The chemical problem here was a mixed surface: greasy side chains and prolines lay beside arginines, polar side chains and exposed backbone. A binder had to cover the greasy part without burying charge at a cost, and still satisfy the polar rim. The target was a DUF448 domain-containing protein from Arthrobacter, and the binder was an antibody Fv made of VH and VL. All structures and outcomes below are computed, none measured: a structure prediction model built each complex, and its scoring of the interface decided each call on binding.

Target sequence: MAKNAVAEEFETADANQAVRTCIGCRKKADRLQLVRVVRSTNSSGELEALVDVLRRMPGRGAWLHPHPDCWKLAIKRRAIGRALPGVTAISEVESFAQNSLEQGETT

Starting VH and VL: VH: QVQLQQSGAEVKKPGESLKISCKGSGYTFTHYLIGWVRQMPGKGLEWMGIIDPSTGVTRYSPSFQGQVTISADKSISTAYMQWSSLKASDTAMYYCARYKYRMSNDPNIPPYYVADIWGQGTMVTVSS VL: DIQMTQSPSTLSASVGDRVTITCRASQSISIVVAWYQQKPGKAPKLLIYQNTKLASGVPSRFSGSESGTEFTLTISSLQPDDFATYYCQQGSVIPLTFGQGTKLEIK

The two are predicted to dock like this:
Amino acid sequence: MAKNAVAEEFETADANQAVRTCIGCRKKADRLQLVRVVRSTNSSGELEALVDVLRRMPGRGAWLHPHPDCWKLAIKRRAIGRALPGVTAISEVESFAQNSLEQGETT
Amino acid sequence: QVQLQQSGAEVKKPGESLKISCKGSGYTFTHYLIGWVRQMPGKGLEWMGIIDPSTGVTRYSPSFQGQVTISADKSISTAYMQWSSLKASDTAMYYCARYKYRMSNDPNIPPYYVADIWGQGTMVTVSS
Amino acid sequence: DIQMTQSPSTLSASVGDRVTITCRASQSISIVVAWYQQKPGKAPKLLIYQNTKLASGVPSRFSGSESGTEFTLTISSLQPDDFATYYCQQGSVIPLTFGQGTKLEIK
Repeated sequence: MAKNAVAEEFETADANQAVRTCIGCRKKADRLQLVRVVRSTNSSGELEALVDVLRRMPGRGAWLHPHPDCWKLAIKRRAIGRALPGVTAISEVESFAQNSLEQGETT
Repeated sequence: QVQLQQSGAEVKKPGESLKISCKGSGYTFTHYLIGWVRQMPGKGLEWMGIIDPSTGVTRYSPSFQGQVTISADKSISTAYMQWSSLKASDTAMYYCARYKYRMSNDPNIPPYYVADIWGQGTMVTVSS
Repeated sequence: DIQMTQSPSTLSASVGDRVTITCRASQSISIVVAWYQQKPGKAPKLLIYQNTKLASGVPSRFSGSESGTEFTLTISSLQPDDFATYYCQQGSVIPLTFGQGTKLEIK
């Protein structure tokens, strides 16, 4: 049983908070500070990663800081496929990351 | 240019159904969300709900859950709001707005939604 | 749900004045606020996003700030074109609630 053979030294959180690990930078954060990415099946039958922008899609989620740098790291390191087994298509996540980079930096 | 074009004004009686529309043009419709906002005569803005046209996923304000249905047809770049049975209290201006889900490099900024383009509004009048 | 309490409800000021409109969030969690301008008979128009950033085409006399749960919209030198109603909206937690609005009347 590998899921928690050693109890983590989690800080006790309020009942309404949950801590998740960003798959880009591997640092922990409150779920409300993170973007959810889920596995879905596209129209061609491929398993793809999608950004769950309204936080309503079913299934296991992977979590990322809303910072473009965390998205670049996750894509470069192929962390999305590790977190969401079976995913072979990430073009929608890449498109989302590209749109966010254009918005977040300029003044 | 980027715009949201809403269907025309409606005059209805209580108990009638209604479906109003919001057509996006000048941008990739499925890359943005469509939210709906009510403004009763002389009153402020009330957020009603939102749809992701790419997935069909919706979220509603608790005040409007079960009162209206939000939908979209991405093949014609159009979002809809519909009532199955109108009430006089549904008399209002209804706006659709394009929301973007955004991120920031600032570690103190959580992900957020913001409305950058608004439709011209659809006036709905419900009276006996 | 997060309520946004906006003040004042009505503000009268002269051309050239500096004016400030305030929204206070009902909860202390981190939220992101946008500001909208609505002229009579027209749809709202985005002025400020991400608390402090000017939307495209918005004059630089408009600015936004935040401190804790308090968010402000400032017009540094009021112009006749600024006669309108102003709304804040929090964009972090669905439902995406608006403040009640501030009607700005120019003497």

Residues are numbered sequentially along each chain. In the starting model, VH supplied the main contacts. From CDR-H3, Tyr101 lay against target Val35, Val53 and Phe96, while Met103 reached Val35, Pro66, Trp71, Phe96 and Ser100. From CDR-H2, Arg59 hydrogen-bonded to the backbone of target Leu54, though it sat near the like-charged Arg56. This was the first incumbent.

Design 1 carried two VH mutations, Asp52 to Ser in CDR-H2 and Pro107 to Asn in CDR-H3. Together they were predicted to be neutral, and the incumbent stayed. Asp52 had rested on target Val53; Ser52 only grazed Val53 and Leu54. Pro107 had touched target His67, and Asn107 kept that contact and added a hydrogen bond to it. The polar gain may have offset the thinner contact at 52, but the pair was not separated.

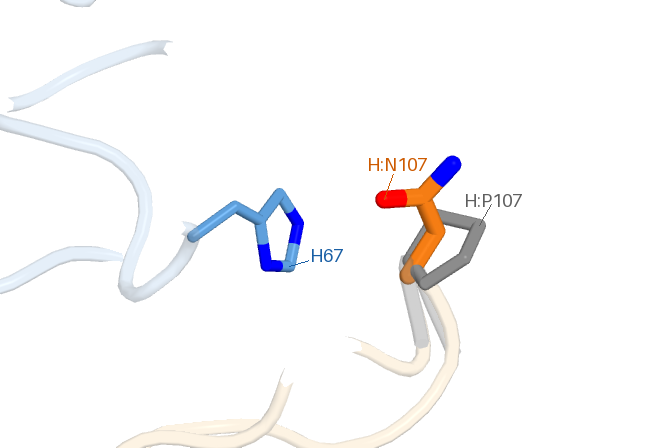
VH Pro107 to Asn, gray to orange, beside target His67 in blue. Here and below, any dashes link polar atoms that lie close in one sampled model; only those that persist from model to model count as bonds in the text.

Design 2 combined Tyr101 to Thr and Pro111 to Gly, both in CDR-H3 of VH. Predicted binding was greatly reduced, and the incumbent stayed. Tyr101 had covered target Val35, Val53 and Phe96, whereas Thr101 kept only Phe96. Pro111 had lain against Gln33, Val35 and Pro66; Gly111 held no lasting contact. Nearby, Met103 lost Phe96 and Ser104 lost its backbone pairing with Pro66. Losing bulk at two greasy contacts probably hurt, though the share due to each mutation is unknown.

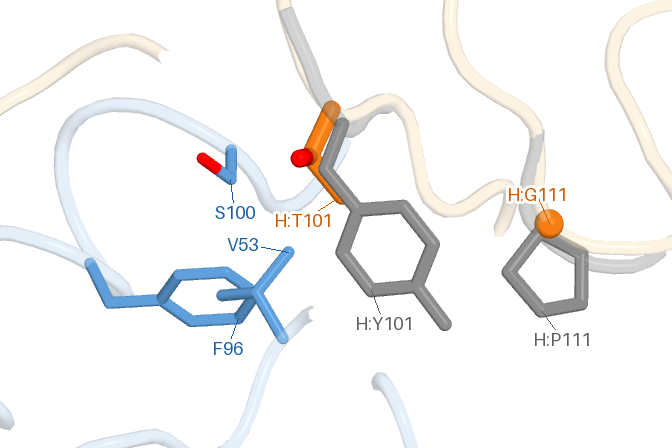
VH Tyr101 to Thr and Pro111 to Gly, with the old binder laid onto the new pose, near target Val53, Phe96 and Ser100.

Design 3 paired Thr58 to Val in CDR-H2 with Tyr101 to Ala in CDR-H3, both in VH. This was predicted to be strongly deleterious, so the incumbent stayed. Residue 58 brushed target Arg56 both before and after. Ala101, by contrast, merely skimmed Val53, Phe96 and Ser100, the binder shifted in the model, and Met103 lost Trp71 and Ser100. The contacts point to the missing aromatic ring at 101 as the likelier cause, without proving it.

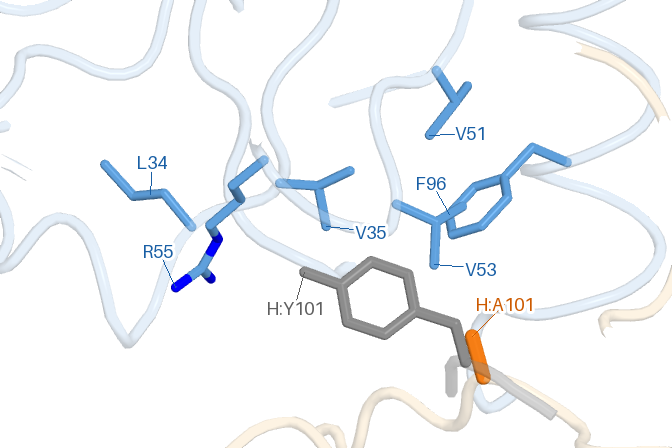
VH Tyr101 to Ala, with target Leu34, Val35, Val51, Val53, Arg55 and Phe96.

Design 4 joined Thr55 to Tyr in CDR-H2 and Met103 to Leu in CDR-H3, again in VH. Predicted binding was improved, and this design became the incumbent, carrying both mutations forward. Thr55 had scarcely met target Met57; Tyr55 lay against Leu50. Leu103 kept Val35, Pro66, Phe96 and Ser100, gave up Trp71 and gained Leu101. Some contacts disappeared, including the Ser104 backbone pairing with Pro66. The larger aromatic surface at 55 may have helped, but the two mutations were never tested apart.

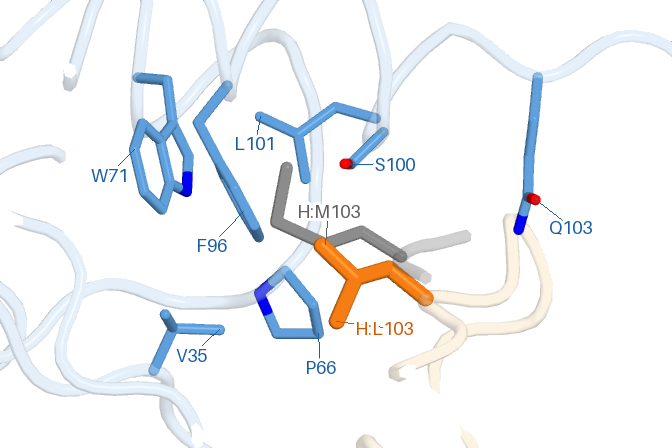
VH Met103 to Leu, with target Val35, Pro66, Trp71, Phe96, Ser100, Leu101 and Gln103.

Design 5 brought together Arg59 to His in CDR-H2 and Leu103 to Ala in CDR-H3 of VH. Predicted binding was reduced, and the incumbent stayed. Arg59 had bonded to the backbone of target Leu54 and lain along Leu54 and Arg56; His59 bonded to Arg56 and lost Leu54. Ala103 retained Pro66 and Leu101 but not Val35, Phe96 or Ser100. New polar links to target Glu102, from VH Ser104 and VL Lys53, did not rescue the prediction. Lost greasy contact is a plausible reason, with the blame still shared between the two sites.

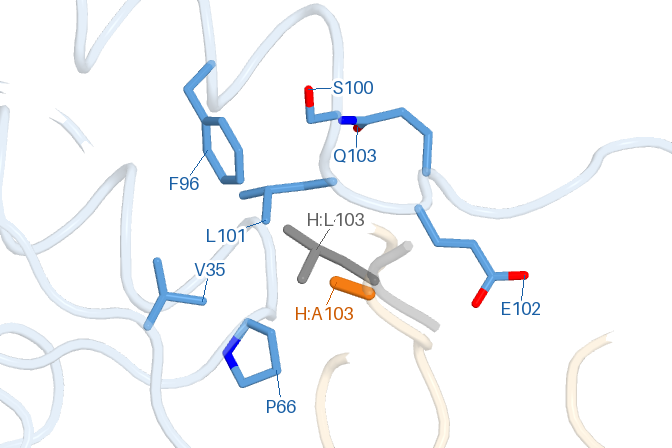
VH Leu103 to Ala, with target Val35, Pro66, Phe96, Ser100, Leu101, Glu102 and Gln103.

Design 6 had one mutation, Tyr32 to Phe in CDR-H1 of VH. It was predicted to be neutral, leaving the incumbent in place. Neither side chain had a lasting contact with the target, so removing the hydroxyl had little to disturb.

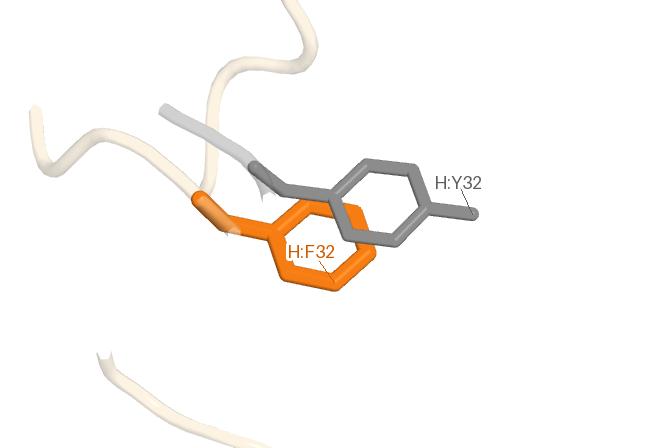
VH Tyr32 to Phe, with no target residue close enough to be drawn.

Design 7 contained Leu103 to Thr and Pro110 to Met, both in CDR-H3 of VH. Predicted binding was unchanged, and the incumbent stayed. Thr103 held on to target Pro66 and bonded to the backbone of Glu102, but lost the other greasy contacts of Leu103. Met110 kept Gln33 and added Leu32. Those gains may have balanced the losses; the paired test cannot say whether Thr103 would be tolerated alone.

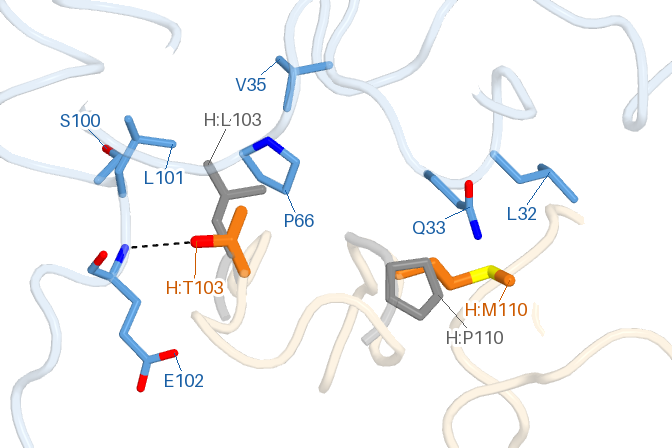
VH Leu103 to Thr and Pro110 to Met, with target Leu32, Gln33, Val35, Pro66, Ser100, Leu101 and Glu102.

Design 8 changed Asp52 to Phe in CDR-H2 of VH. The mutation was predicted to be neutral, and the incumbent was kept. In this incumbent Asp52 touched target Leu54; Phe52 touched Val53 instead, while neighboring Leu33 lost Val53. One greasy contact seems to have replaced another, with no net gain from the added ring.

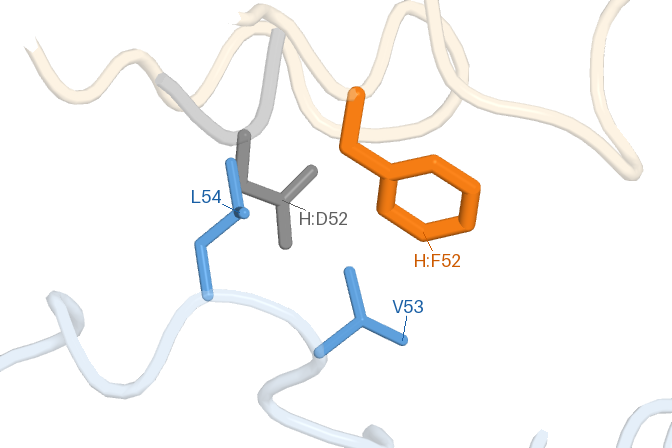
VH Asp52 to Phe, with target Val53 and Leu54.

Design 9 changed Arg102 to Pro in CDR-H3 of VH. Predicted binding was improved, and Pro102 was carried forward in the new incumbent. Arg102 had hydrogen-bonded to target Gln103; Pro102 gave up that bond but lay against the same residue. Around it, His31 met Asn99, Tyr32 met Gln103 and Leu103 met Pro68, while Leu103 lost Val35 and Leu101, and VL Val93 lost Leu32. A compact, uncharged residue may suit this spot better than a long charged one. Because the mutation was made alone, the gain belongs to it.

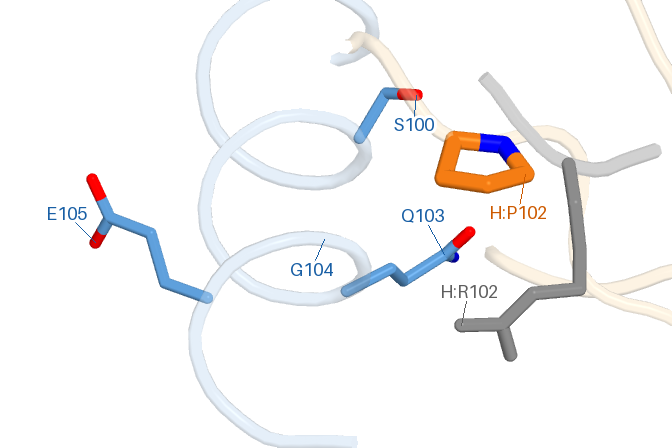
VH Arg102 to Pro, with target Ser100, Gln103, Gly104 and Glu105.

Design 10 combined Tyr101 to Phe with Ile109 to Val, both in CDR-H3 of VH. The pair was predicted to be neutral, and the incumbent stayed. Phe101 kept the contacts with target Val35, Val53 and Phe96, as well as the bonds from its own backbone to Ser100 and Gln103. Residue 109 grazed Pro66 and His67 in either form. The retained ring offers a simple reason for the steady result.

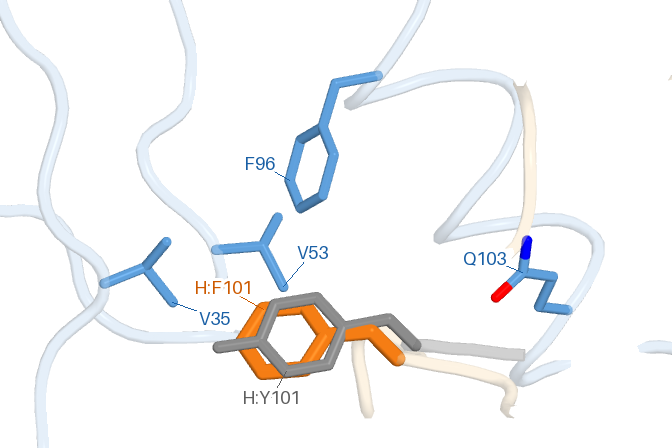
VH Tyr101 to Phe, with target Val35, Val53, Phe96 and Gln103.

Design 11 put VH Ile109 to Val in CDR-H3 together with VL Ser30 to Thr in CDR-L1. Predicted binding was unchanged, so the incumbent remained. Val109 still skimmed target Pro66 and His67, and Thr30 still skimmed Gln33. Both were small changes in size at the margin of the interface.

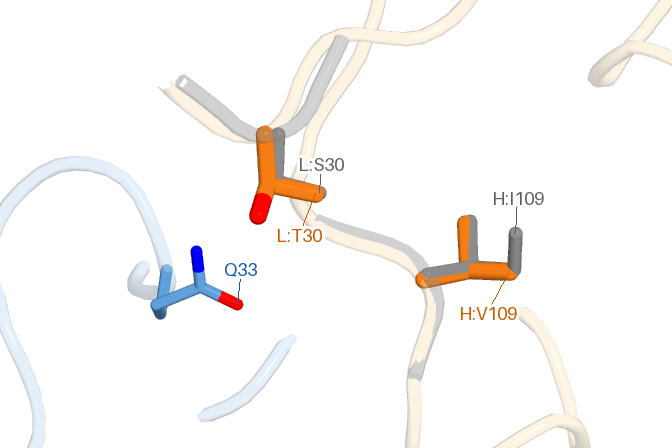
VH Ile109 to Val and VL Ser30 to Thr, with target Gln33.

Design 12 tested VH Tyr101 to Phe in CDR-H3 by itself. It was predicted to be neutral, and the incumbent stayed. Every listed contact of residue 101 survived; only Asp52 nearby lost Val53. The tyrosine hydroxyl therefore appears dispensable here, while the ring does the covering.

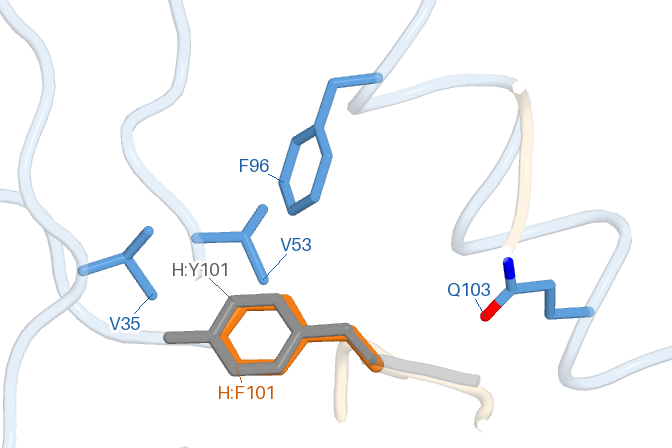
VH Tyr101 to Phe alone, with target Val35, Val53, Phe96 and Gln103.

Design 13 returned to VH Tyr32 to Phe in CDR-H1, now beside Pro102. Predicted binding was again unchanged, and the incumbent stayed. Tyr32 had been touching target Gln103, and Phe32 lost that contact, while the backbone of His31 gained a hydrogen bond to Asn99. That exchange may explain the balance.

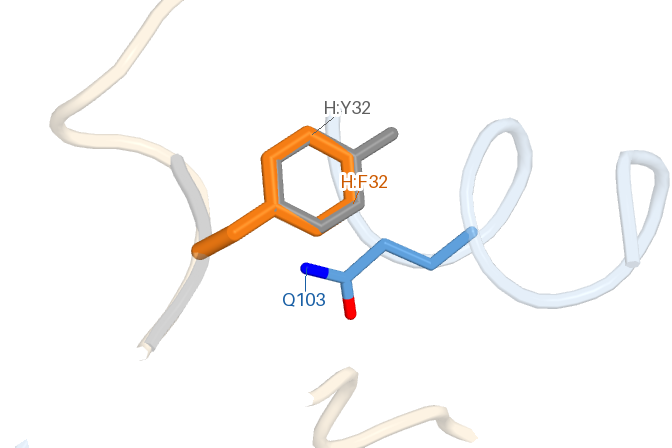
VH Tyr32 to Phe in the Pro102 background, with target Gln103.

Design 14 changed VL Ser92 to Thr in CDR-L3. The mutation was predicted to be neutral, and the incumbent was retained. Neither residue had a lasting contact with the target, in keeping with the flat result.

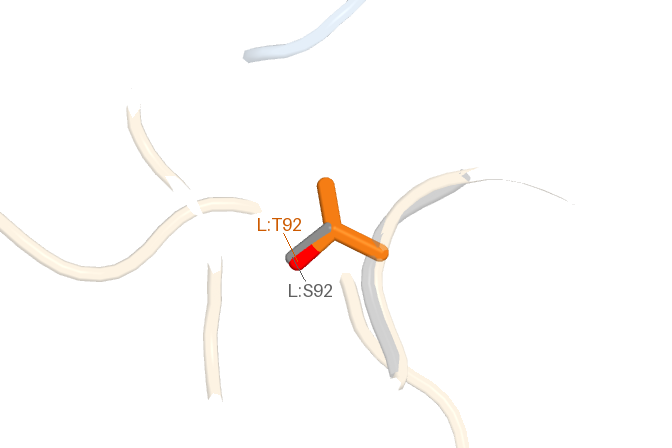
VL Ser92 to Thr, with no target residue close enough to be drawn.

The best design overall was thus design 9, with VH Tyr55, Pro102 and Leu103. Its predicted binding was far better than that of the starting Fv.

Best VH and VL: VH: QVQLQQSGAEVKKPGESLKISCKGSGYTFTHYLIGWVRQMPGKGLEWMGIIDPSYGVTRYSPSFQGQVTISADKSISTAYMQWSSLKASDTAMYYCARYKYPLSNDPNIPPYYVADIWGQGTMVTVSS VL: DIQMTQSPSTLSASVGDRVTITCRASQSISIVVAWYQQKPGKAPKLLIYQNTKLASGVPSRFSGSESGTEFTLTISSLQPDDFATYYCQQGSVIPLTFGQGTKLEIK

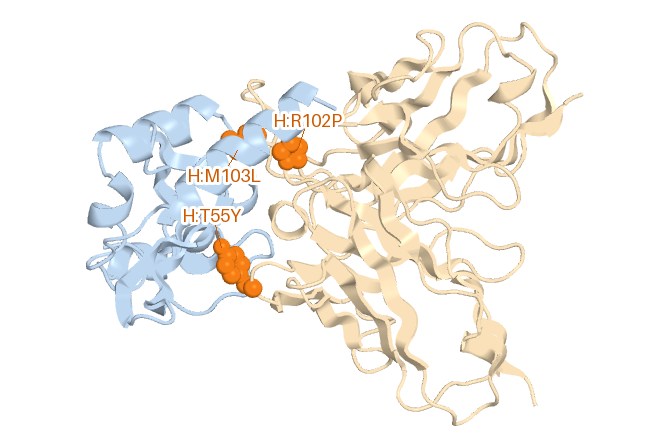
The whole complex, target pale blue and binder pale orange, with the side chains that differ from the start as orange spheres.

For this target, the predictions favor a VH-led interface centered on CDR-H3. Position 101 wants an aromatic ring against Val35, Val53 and Phe96: Tyr and Phe scored alike, while both designs with Thr or Ala there fared far worse, each alongside a second mutation. Position 102 favors Pro over Arg, the clearest single gain. Leu at 103 suits the greasy surface around Pro66 and Phe96, and Tyr at 55 reaches Leu50 and Met57, but their benefit was seen only jointly. Thr103 was tolerated together with Met110, so Leu is not a strict requirement.

Arg59 is worth keeping for its bond to the Leu54 backbone, and Pro111 for its contact with Gln33, Val35 and Pro66, though neither was tested alone. Positions 32, 52 and 109, and VL 30 and 92, accepted the changes tried without predicted gain. The main thing to avoid is stripping bulk from the center of CDR-H3: new polar contacts at the edge did not reliably make up for it.